# Fitting a minibinder to very short patch repair endonuclease

The starting design is a helical minibinder of 77 residues, set against an aromatic patch on very short patch repair endonuclease, a bacterial DNA repair enzyme.

Target sequence: MSRSDIMRAVKRAHTGPEIIVRQAMHALGLRFRLHRRDLPGSPDIVLPRFRTVVFVHGCFWHRHPGCRYASTPKSRQKYWLPKFKGNVERDAKKEAQLRELGWRVLVIWECEARKPAELDERLRREFPGVGSARTPRHGA

Starting design: EESLEELFNKYLPSSELTMKAMNIADKTYDEKEKKGKDKEEADEAFLIKSTEDSMKLGLSKDVAALIAKAYLKEVNQ

Predicted complex (target, then binder):
Amino acid sequence: MSRSDIMRAVKRAHTGPEIIVRQAMHALGLRFRLHRRDLPGSPDIVLPRFRTVVFVHGCFWHRHPGCRYASTPKSRQKYWLPKFKGNVERDAKKEAQLRELGWRVLVIWECEARKPAELDERLRREFPGVGSARTPRHGA
Amino acid sequence: EESLEELFNKYLPSSELTMKAMNIADKTYDEKEKKGKDKEEADEAFLIKSTEDSMKLGLSKDVAALIAKAYLKEVNQ
């Protein structure tokens, strides 16, 4: 294993899912903003052209249903279960507020983001026309 | 002050590592509590063991100790 391979492995192990999603969007030519003050709920990524906000959720803390990375600690559940419920309720409230303002809300889970082919396929489906050659269009 | 969730997100940016570190802390806490030592001795033993085991995940000693201390603070509320 080369020195460069070792350094890349260390970097990937510490890269958070939000960064992974932003890098994939950038590679597809998507324009996005990270403006928290413009919108309620502080969405991770905003794509104004598509009237879309994106939340990138870690599976453990945001409790991805059915996910092996969302296990529940076995001790002190009287403390942990209300904390996890609060996280889920806050996520739902943020999404509802943004939808009420006319935004499409997408959630990309960490486990999805860490699968490059699946992430690319989803981004292309959710944002049609990315990665394609474009002919400029003028007024109709 | 940073919560346990904030520290985990800062230093353990994957749910897989978060689960592994949480399982280490949870198991260690359970074992030290069950031994019937006084609370201060149990807390000290937890901090030492949880820090050592978390370092096996590739965490620095300082980060592993921060997480162990934050876990103990949160579950002792």
């Amino acid at each position: 294993m080369s020195r460069s391979d070792i350094m890349r492995a260390v970097k990937r192990a510490h890269t958070g899912p939000e960064i992974i999603v932003r890098q994939a969007m950038h590679a597809l030519g998507l324009r996005f903003r990270l403006h928290r003050r413009d919108l309620p709920g502080s969405p991770d990524i905003v794509l104004p052209r598509f009237r879309t906000v994106v939340f990138v959720h870690g599976c453990f803390w945001h409790r991805h249903p059915g996910c092996r990375y969302a296990s529940t600690p076995k001790s002190r559940q009287k403390y942990w279960l209300p904390k996890f419920k609060g996280n889920v309720e806050r996520d739902a409230k943020k999404e509802a507020q943004l939808r009420e303002l006319g935004w499409r809300v997408l959630v990309i889970w960490e486990c999805e983001a860490r699968k490059p082919a699946e992430l690319d396929e989803r981004l292309r489906r959710e944002f049609p026309g990315v990665g394609s050659a474009r002919t400029p269009r003028h007024g109709a | 002050e940073e919560s346990l969730e904030e520290l985990f997100n800062k230093y353990l940016p994957s749910s897989e590592l978060t689960m592994k570190a949480m399982n280490i802390a949870d198991k260690t806490y359970d074992e030290k509590e069950k031994k019937g030592k006084d609370k201060e001795e149990a807390d000290e033993a937890f901090l030492i063991k949880s820090t050592e085991d978390s370092m096996k995940l590739g965490l620095s000693k300082d980060v592993a100790a921060l997480i162990a201390k934050a876990y103990l603070k949160e579950v002792n509320q």

The binder's helix 2 runs across the site. Its S15 hydrogen bonds to target E110 and the backbone of target C59 and F60, while its T18, M19 and M22 together cover target F60, W61, Y69 and W80. Helix 1 brings L4, E5 and F8 to the target's tryptophans, and helix 4 reaches target R76, Y79 and W80.

Every structure here is computed, and every effect on binding is a prediction from a model's assessment of the interface, not a measurement. Each mutant is compared with its parent, the best design so far, and all edits are to the binder.

## The edges of the interface

What does L4D/N9Y/S14N do to helix 1 and the loop after it?

Prediction: The modelled interface deteriorates sharply, and the mutant cannot be placed reliably. In the parent, L4 rests on target W80, N9 grazes target W61, and S14 grazes target E110 and R114. A charged aspartate may suit the tryptophan poorly, but any of the edits could be responsible.

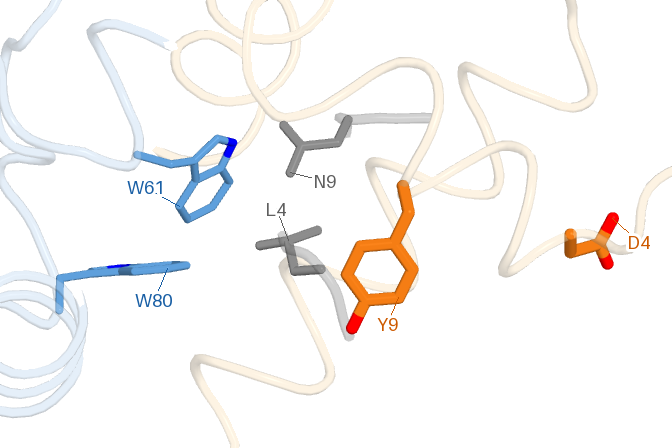
N9Y and L4D are laid onto the parent's pose near target W61 and W80, with old side chains gray, new ones orange and target residues blue. Throughout, dashed lines are the polar contacts of just the one model drawn; a bond that most other predictions lack is treated as absent in the text.

How does that loop respond to P13N?

Prediction: There is a large deterioration in the modelled interface, with no dependable pose. P13 lies against target H14, T15 and G16, and has a backbone hydrogen bond with target R114. Asparagine is more flexible and more polar than proline, and either property might unsettle the loop.

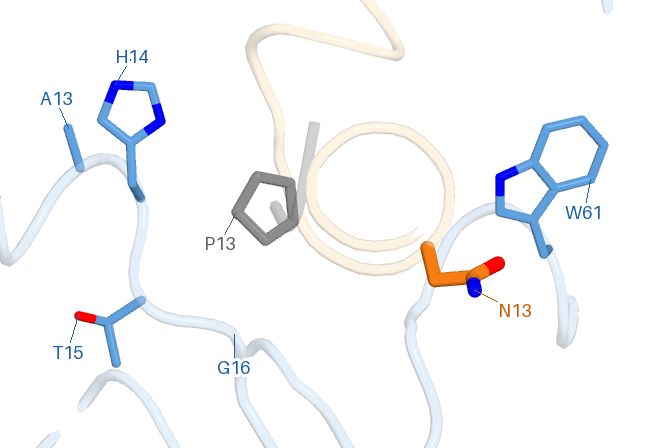
P13N is overlaid on the parent's pose beside target H14, T15 and G16.

Over on helix 4, what follows from E74H?

Prediction: The modelled interface deteriorates severely, and no convincing arrangement emerges. E74 both leans on target Y79 and hydrogen bonds to it. A mostly neutral histidine ring may be unable to reproduce the way a flexible carboxylate meets that tyrosine.

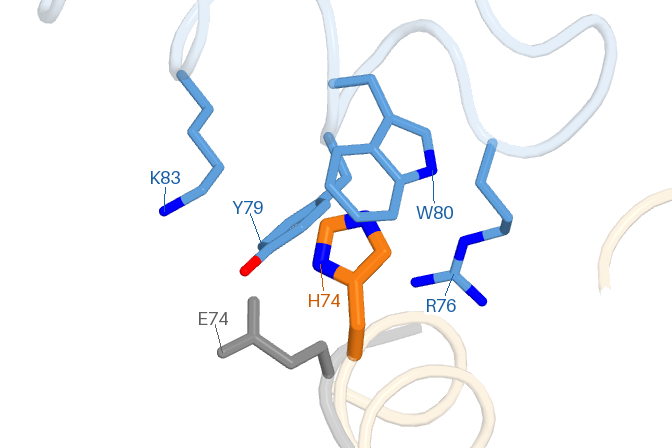
E74H is laid onto the parent's pose near target R76, Y79, W80 and K83.

What happens with P13I, a branched hydrocarbon in the loop?

Prediction: The modelled interface improves, and this mutant becomes the parent. I13 gives up proline's contacts and makes no lasting ones of its own. Elsewhere, binder packing rearranges: L4 moves from target W80 to W61, S15 from target Y69 to C59, and D26 from target S75 to R76. The benefit therefore seems indirect. Isoleucine may let the helices settle differently while restraining the loop more than asparagine does.

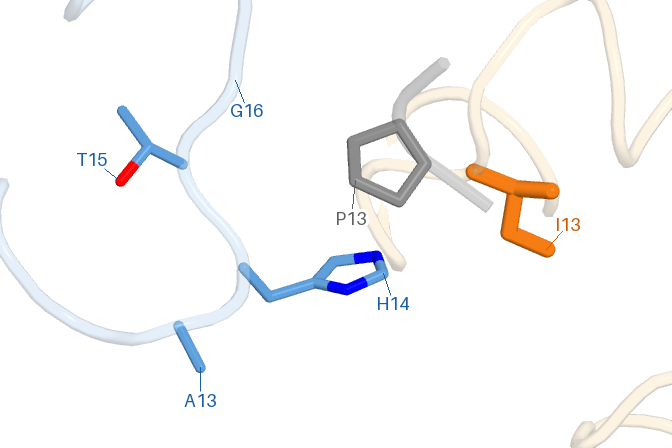
P13I is shown with target A13, H14, T15 and G16.

## Helices 1 and 2 and the loop between them

What difference does the added hydroxyl of F8Y make?

Prediction: The modelled interface deteriorates. Either ring lies against target W61, and the mutant even gains contacts elsewhere, including a salt bridge from binder E33 to target R76. The contacts do not explain the result, though a hydroxyl can be costly to bury without a partner.

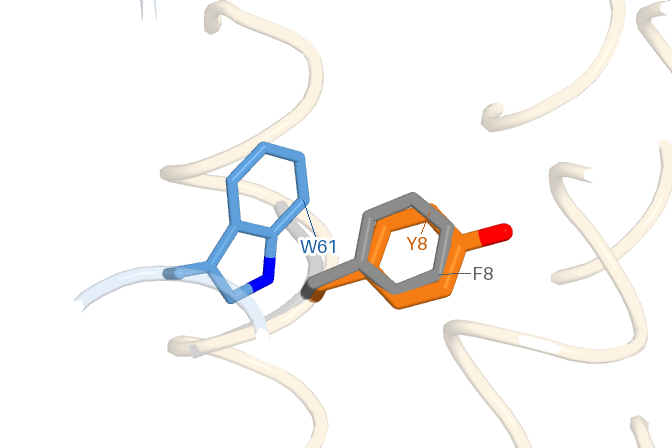
F8Y is shown beside target W61.

Where the loop enters helix 2, how does L12F/S15E/E16A fare?

Prediction: The modelled interface deteriorates greatly, leaving the binder's position uncertain. The parent's L12 only brushes target H14 and G16, but its S15 hydrogen bonds to target C59, F60 and E110, and its E16 rests on target Y69. A glutamate at position 15 could crowd the site and repel target E110, although that edit is not tested alone.

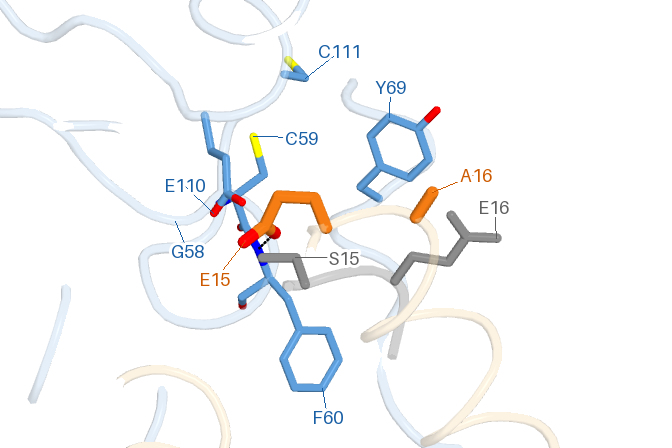
S15E and E16A are shown with target C59, F60, Y69 and E110.

What should we expect from L12I/A25M/D26N?

Prediction: This mutant's modelled interface deteriorates. I12 only skims target G16, and position 25 has no regular partner before or after. N26 keeps the hydrogen bond that the parent's D26 makes to target W80, but no longer lies against target R76. Losing a negative charge near that arginine is a plausible cause, though the other edits may contribute.

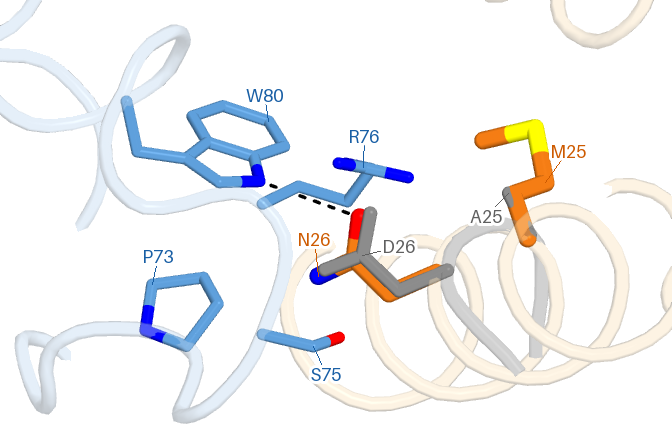
D26N and A25M appear with target P73, S75, R76 and W80.

Does moving a side chain's branch point, as in L4I, matter?

Prediction: It does, and the modelled interface deteriorates. I4 retains leucine's contact with target W61 and adds target Y79. Touching more residues need not mean fitting better, and branching next to the backbone may suit this helix less well.

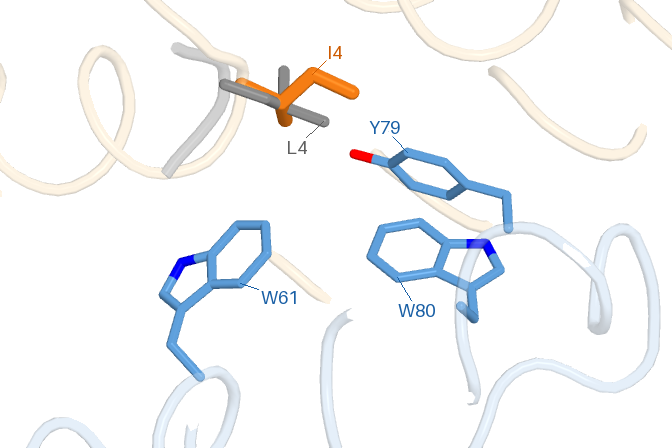
L4I is shown with target W61, Y79 and W80.

What comes of M19A, within helix 2?

Prediction: The modelled interface deteriorates. M19 spans target F60, R68 and Y69, whereas alanine reaches only F60. The long, flexible methionine probably fills space that a methyl group leaves open, and new contacts from binder D26 to target S75 and binder V75 to target R76 do not compensate.

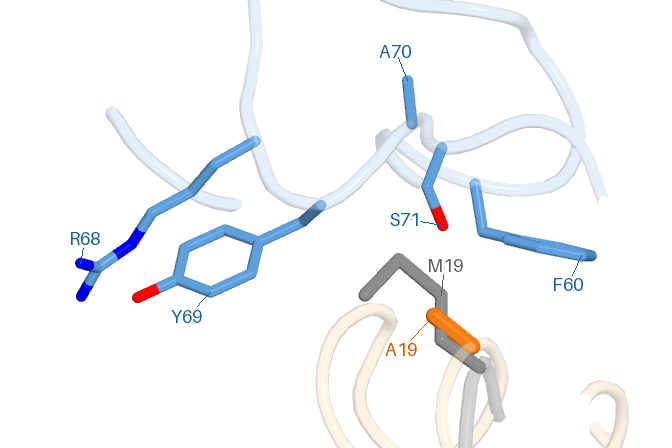
M19A is shown with target F60, R68, Y69 and S71.

And what does alanine do on helix 1, in E5A?

Prediction: Here too the modelled interface deteriorates. A5 still touches target W61, but glutamate's salt bridge to target K83 and hydrogen bond to target N87 are gone. Polar reach seems useful here, though this mutant cannot tell us which partner matters more.

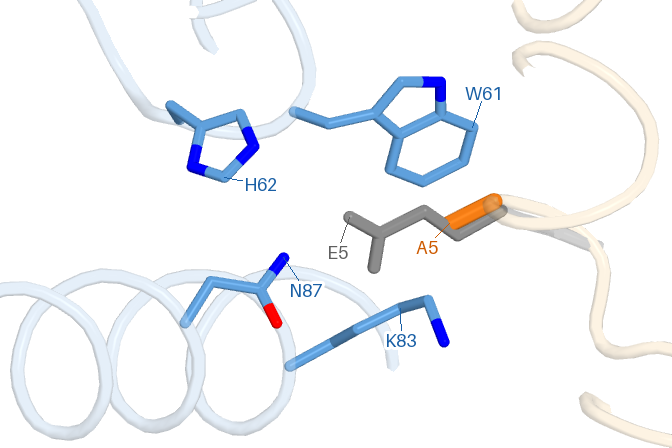
E5A appears with target W61, H62, K83 and N87.

How does the loop take an aromatic ring, with I13Y?

Prediction: The edit makes the modelled interface deteriorate. Unlike isoleucine, Y13 settles against target A13, H14 and G16, with a backbone hydrogen bond to target R114. But the pose shifts, parting binder L4 from target W61, binder M22 from target F60, and binder D26 from target R76. The loop's gains appear to come at the expense of the helices.

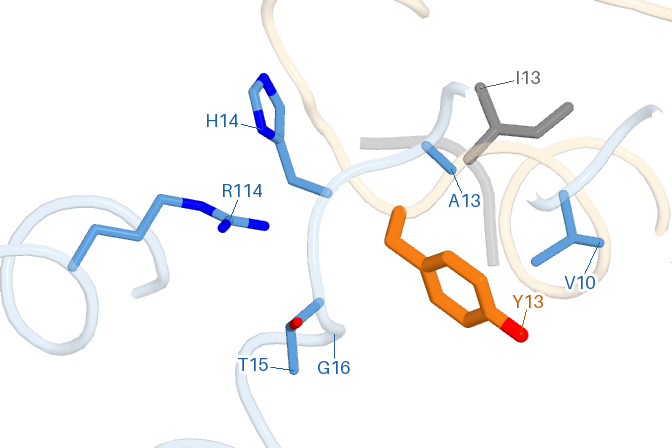
I13Y is shown near target A13, H14, G16 and R114, with the parent laid onto the mutant's pose.

What is the effect of N9V, late in helix 1?

Prediction: The modelled interface deteriorates sharply, and no trustworthy pose is found. N9 hardly meets target W61, so direct contacts do not account for a change this large. Valine might disturb the shape of the helix as it approaches the loop.

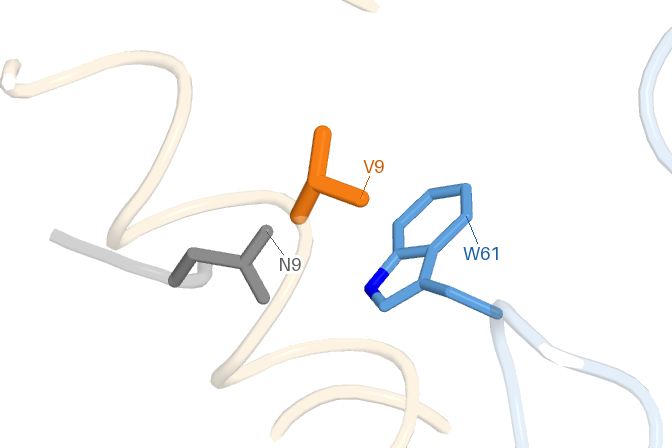
N9V is overlaid on the parent's pose beside target W61.

What if L4A shortens the side chain at position 4?

Prediction: A large deterioration of the modelled interface follows. A4 still touches target W61, and contacts appear elsewhere, including binder Y71 with target W80 and binder E33 with target R76. Alanine presumably covers much less of the aromatic surface than leucine. Taken with L4I, this suggests that both bulk and shape count.

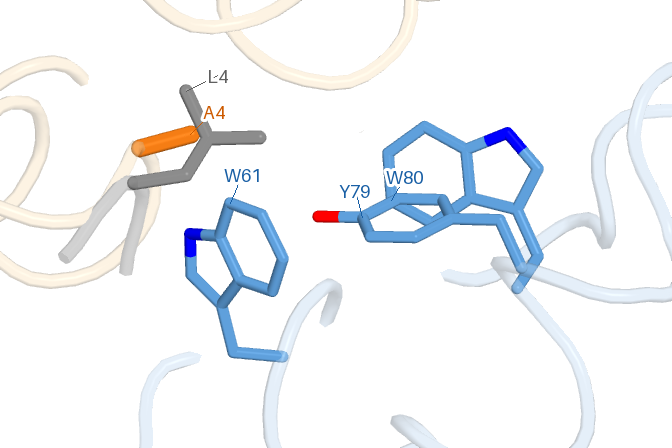
L4A is shown with target W61, Y79 and W80.

## Polar contacts around the tryptophans

What does the longer acid of D26E change?

Prediction: The modelled interface holds about level, and the parent keeps D26. Both acids hydrogen bond to target W80. E26 also lies against target P73 and S75, and engages target R76 through a salt bridge and a backbone hydrogen bond. The cost of ordering a longer side chain may offset these additions.

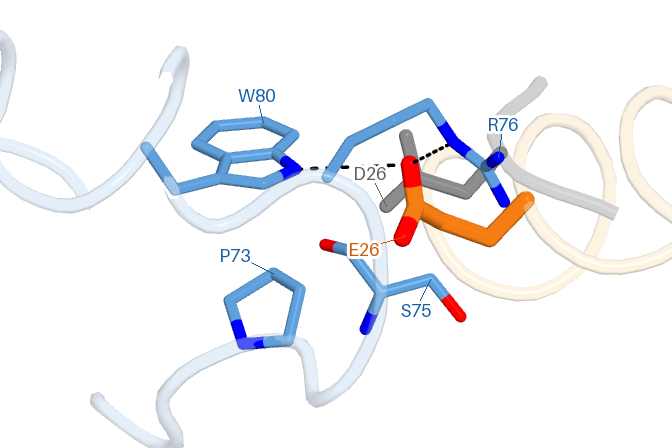
D26E appears with target P73, S75, R76 and W80.

How does E5Q/E40K/S50N, spanning helices 1 and 3, turn out?

Prediction: The modelled interface improves, and all three edits pass into the new parent. Q5 keeps the contact with target W61 and the hydrogen bond to target N87, but has no salt bridge to target K83. Beside E5A, this suggests that the hydrogen bond matters more than the charge. Positions 40 and 50 have no stable target contact before or after, yet could act through overall charge or folding, so no single edit earns the credit.

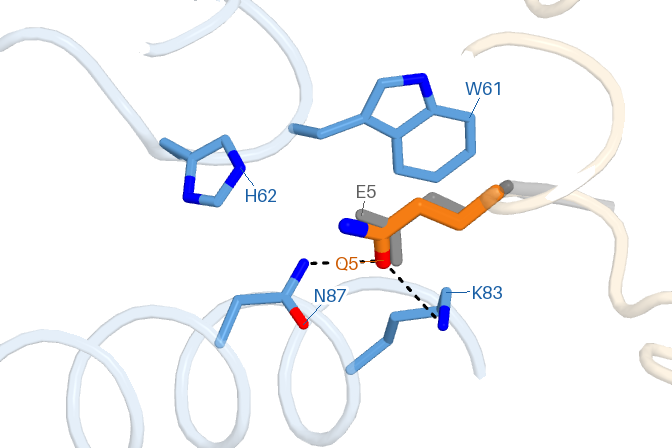
E5Q is shown with target W61, H62, K83 and N87.

## Packing around target F60 and W61

With glutamine now next door, what does L4I do?

Prediction: The modelled interface deteriorates again. As before, I4 touches target Y79 in addition to leucine's partner, target W61. The same result in two backgrounds strengthens the inference that leucine's shape suits this position.

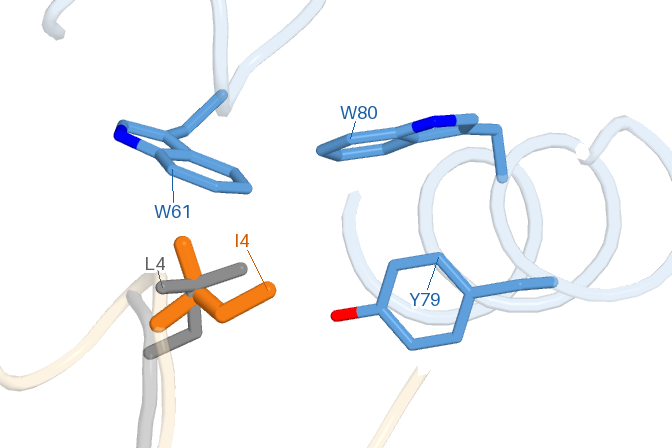
L4I appears beside target W61, Y79 and W80.

Where does S15I/S60G/D62E take the design?

Prediction: The modelled interface deteriorates greatly. I15 presses against target G58, C59, Y69, E110 and C111 and keeps its backbone hydrogen bond to E110, but serine's side-chain hydrogen bonds vanish. Binder M19 also loses target R68. Binder positions 60 and 62 have no consistent target contact in either design, so the missing hydroxyl is the likeliest cause, though it is not isolated.

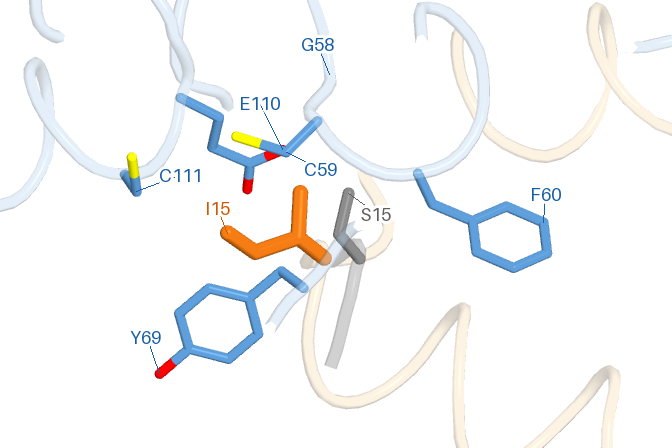
S15I is shown among target G58, C59, F60, Y69, E110 and C111.

What about T18S/K40E/N50S, which trims a methyl group and restores the original helix 3?

Prediction: The modelled interface deteriorates. T18 touches target F60 and W61, while S18 reaches only F60. Binder D26 also loses its packing against target W80, and binder D30 its hydrogen bond to target S75. The methyl may help seat helix 2, but the reversions could matter too, even though neither position steadily touches the target.

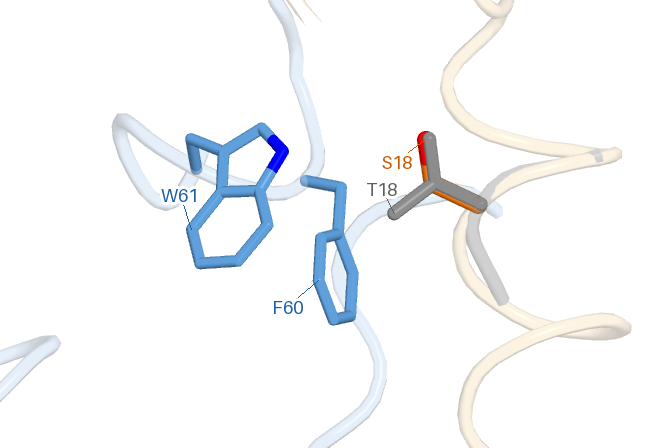
T18S is shown beside target F60 and W61.

## The whole interface

The best design carries E5Q/P13I/E40K/S50N. Its modelled interface improves greatly on that of the starting design and is predicted with confidence.

Final design: EESLQELFNKYLISSELTMKAMNIADKTYDEKEKKGKDKKEADEAFLIKNTEDSMKLGLSKDVAALIAKAYLKEVNQ

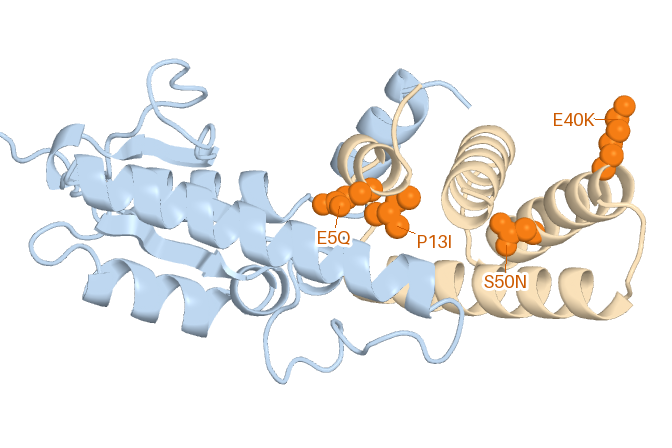
The final complex has the target in pale blue and the binder in pale orange, with side chains that differ from the start as orange spheres.

So what does this target want from a binder? The predictions favor well-fitted nonpolar cover for its aromatic patch: binder L4 and F8 on target W61, binder T18 across target F60 and W61, binder M19 along target F60, R68 and Y69, and binder M22 on target F60 and W80.

Around that patch, they favor a small hydroxyl at binder position 15 for target E110 and the backbone of target C59 and F60, and a long polar side chain at position 5 for target N87. Either acid serves at position 26, near target R76 and W80, and glutamate is preferred to histidine at position 74, against target Y79. Binder Y29 and D30 also meet target R76, though no mutant tests them. In the loop, isoleucine is the best residue tried at position 13, despite having no steady partner.

The predictions argue against shrinking binder L4 or M19, moving the branch at position 4, adding a hydroxyl at 8, or placing valine at 9 or asparagine at 13. Less directly, they also discourage larger residues at 15. Above all, they favor keeping the helices well seated over simply adding contacts.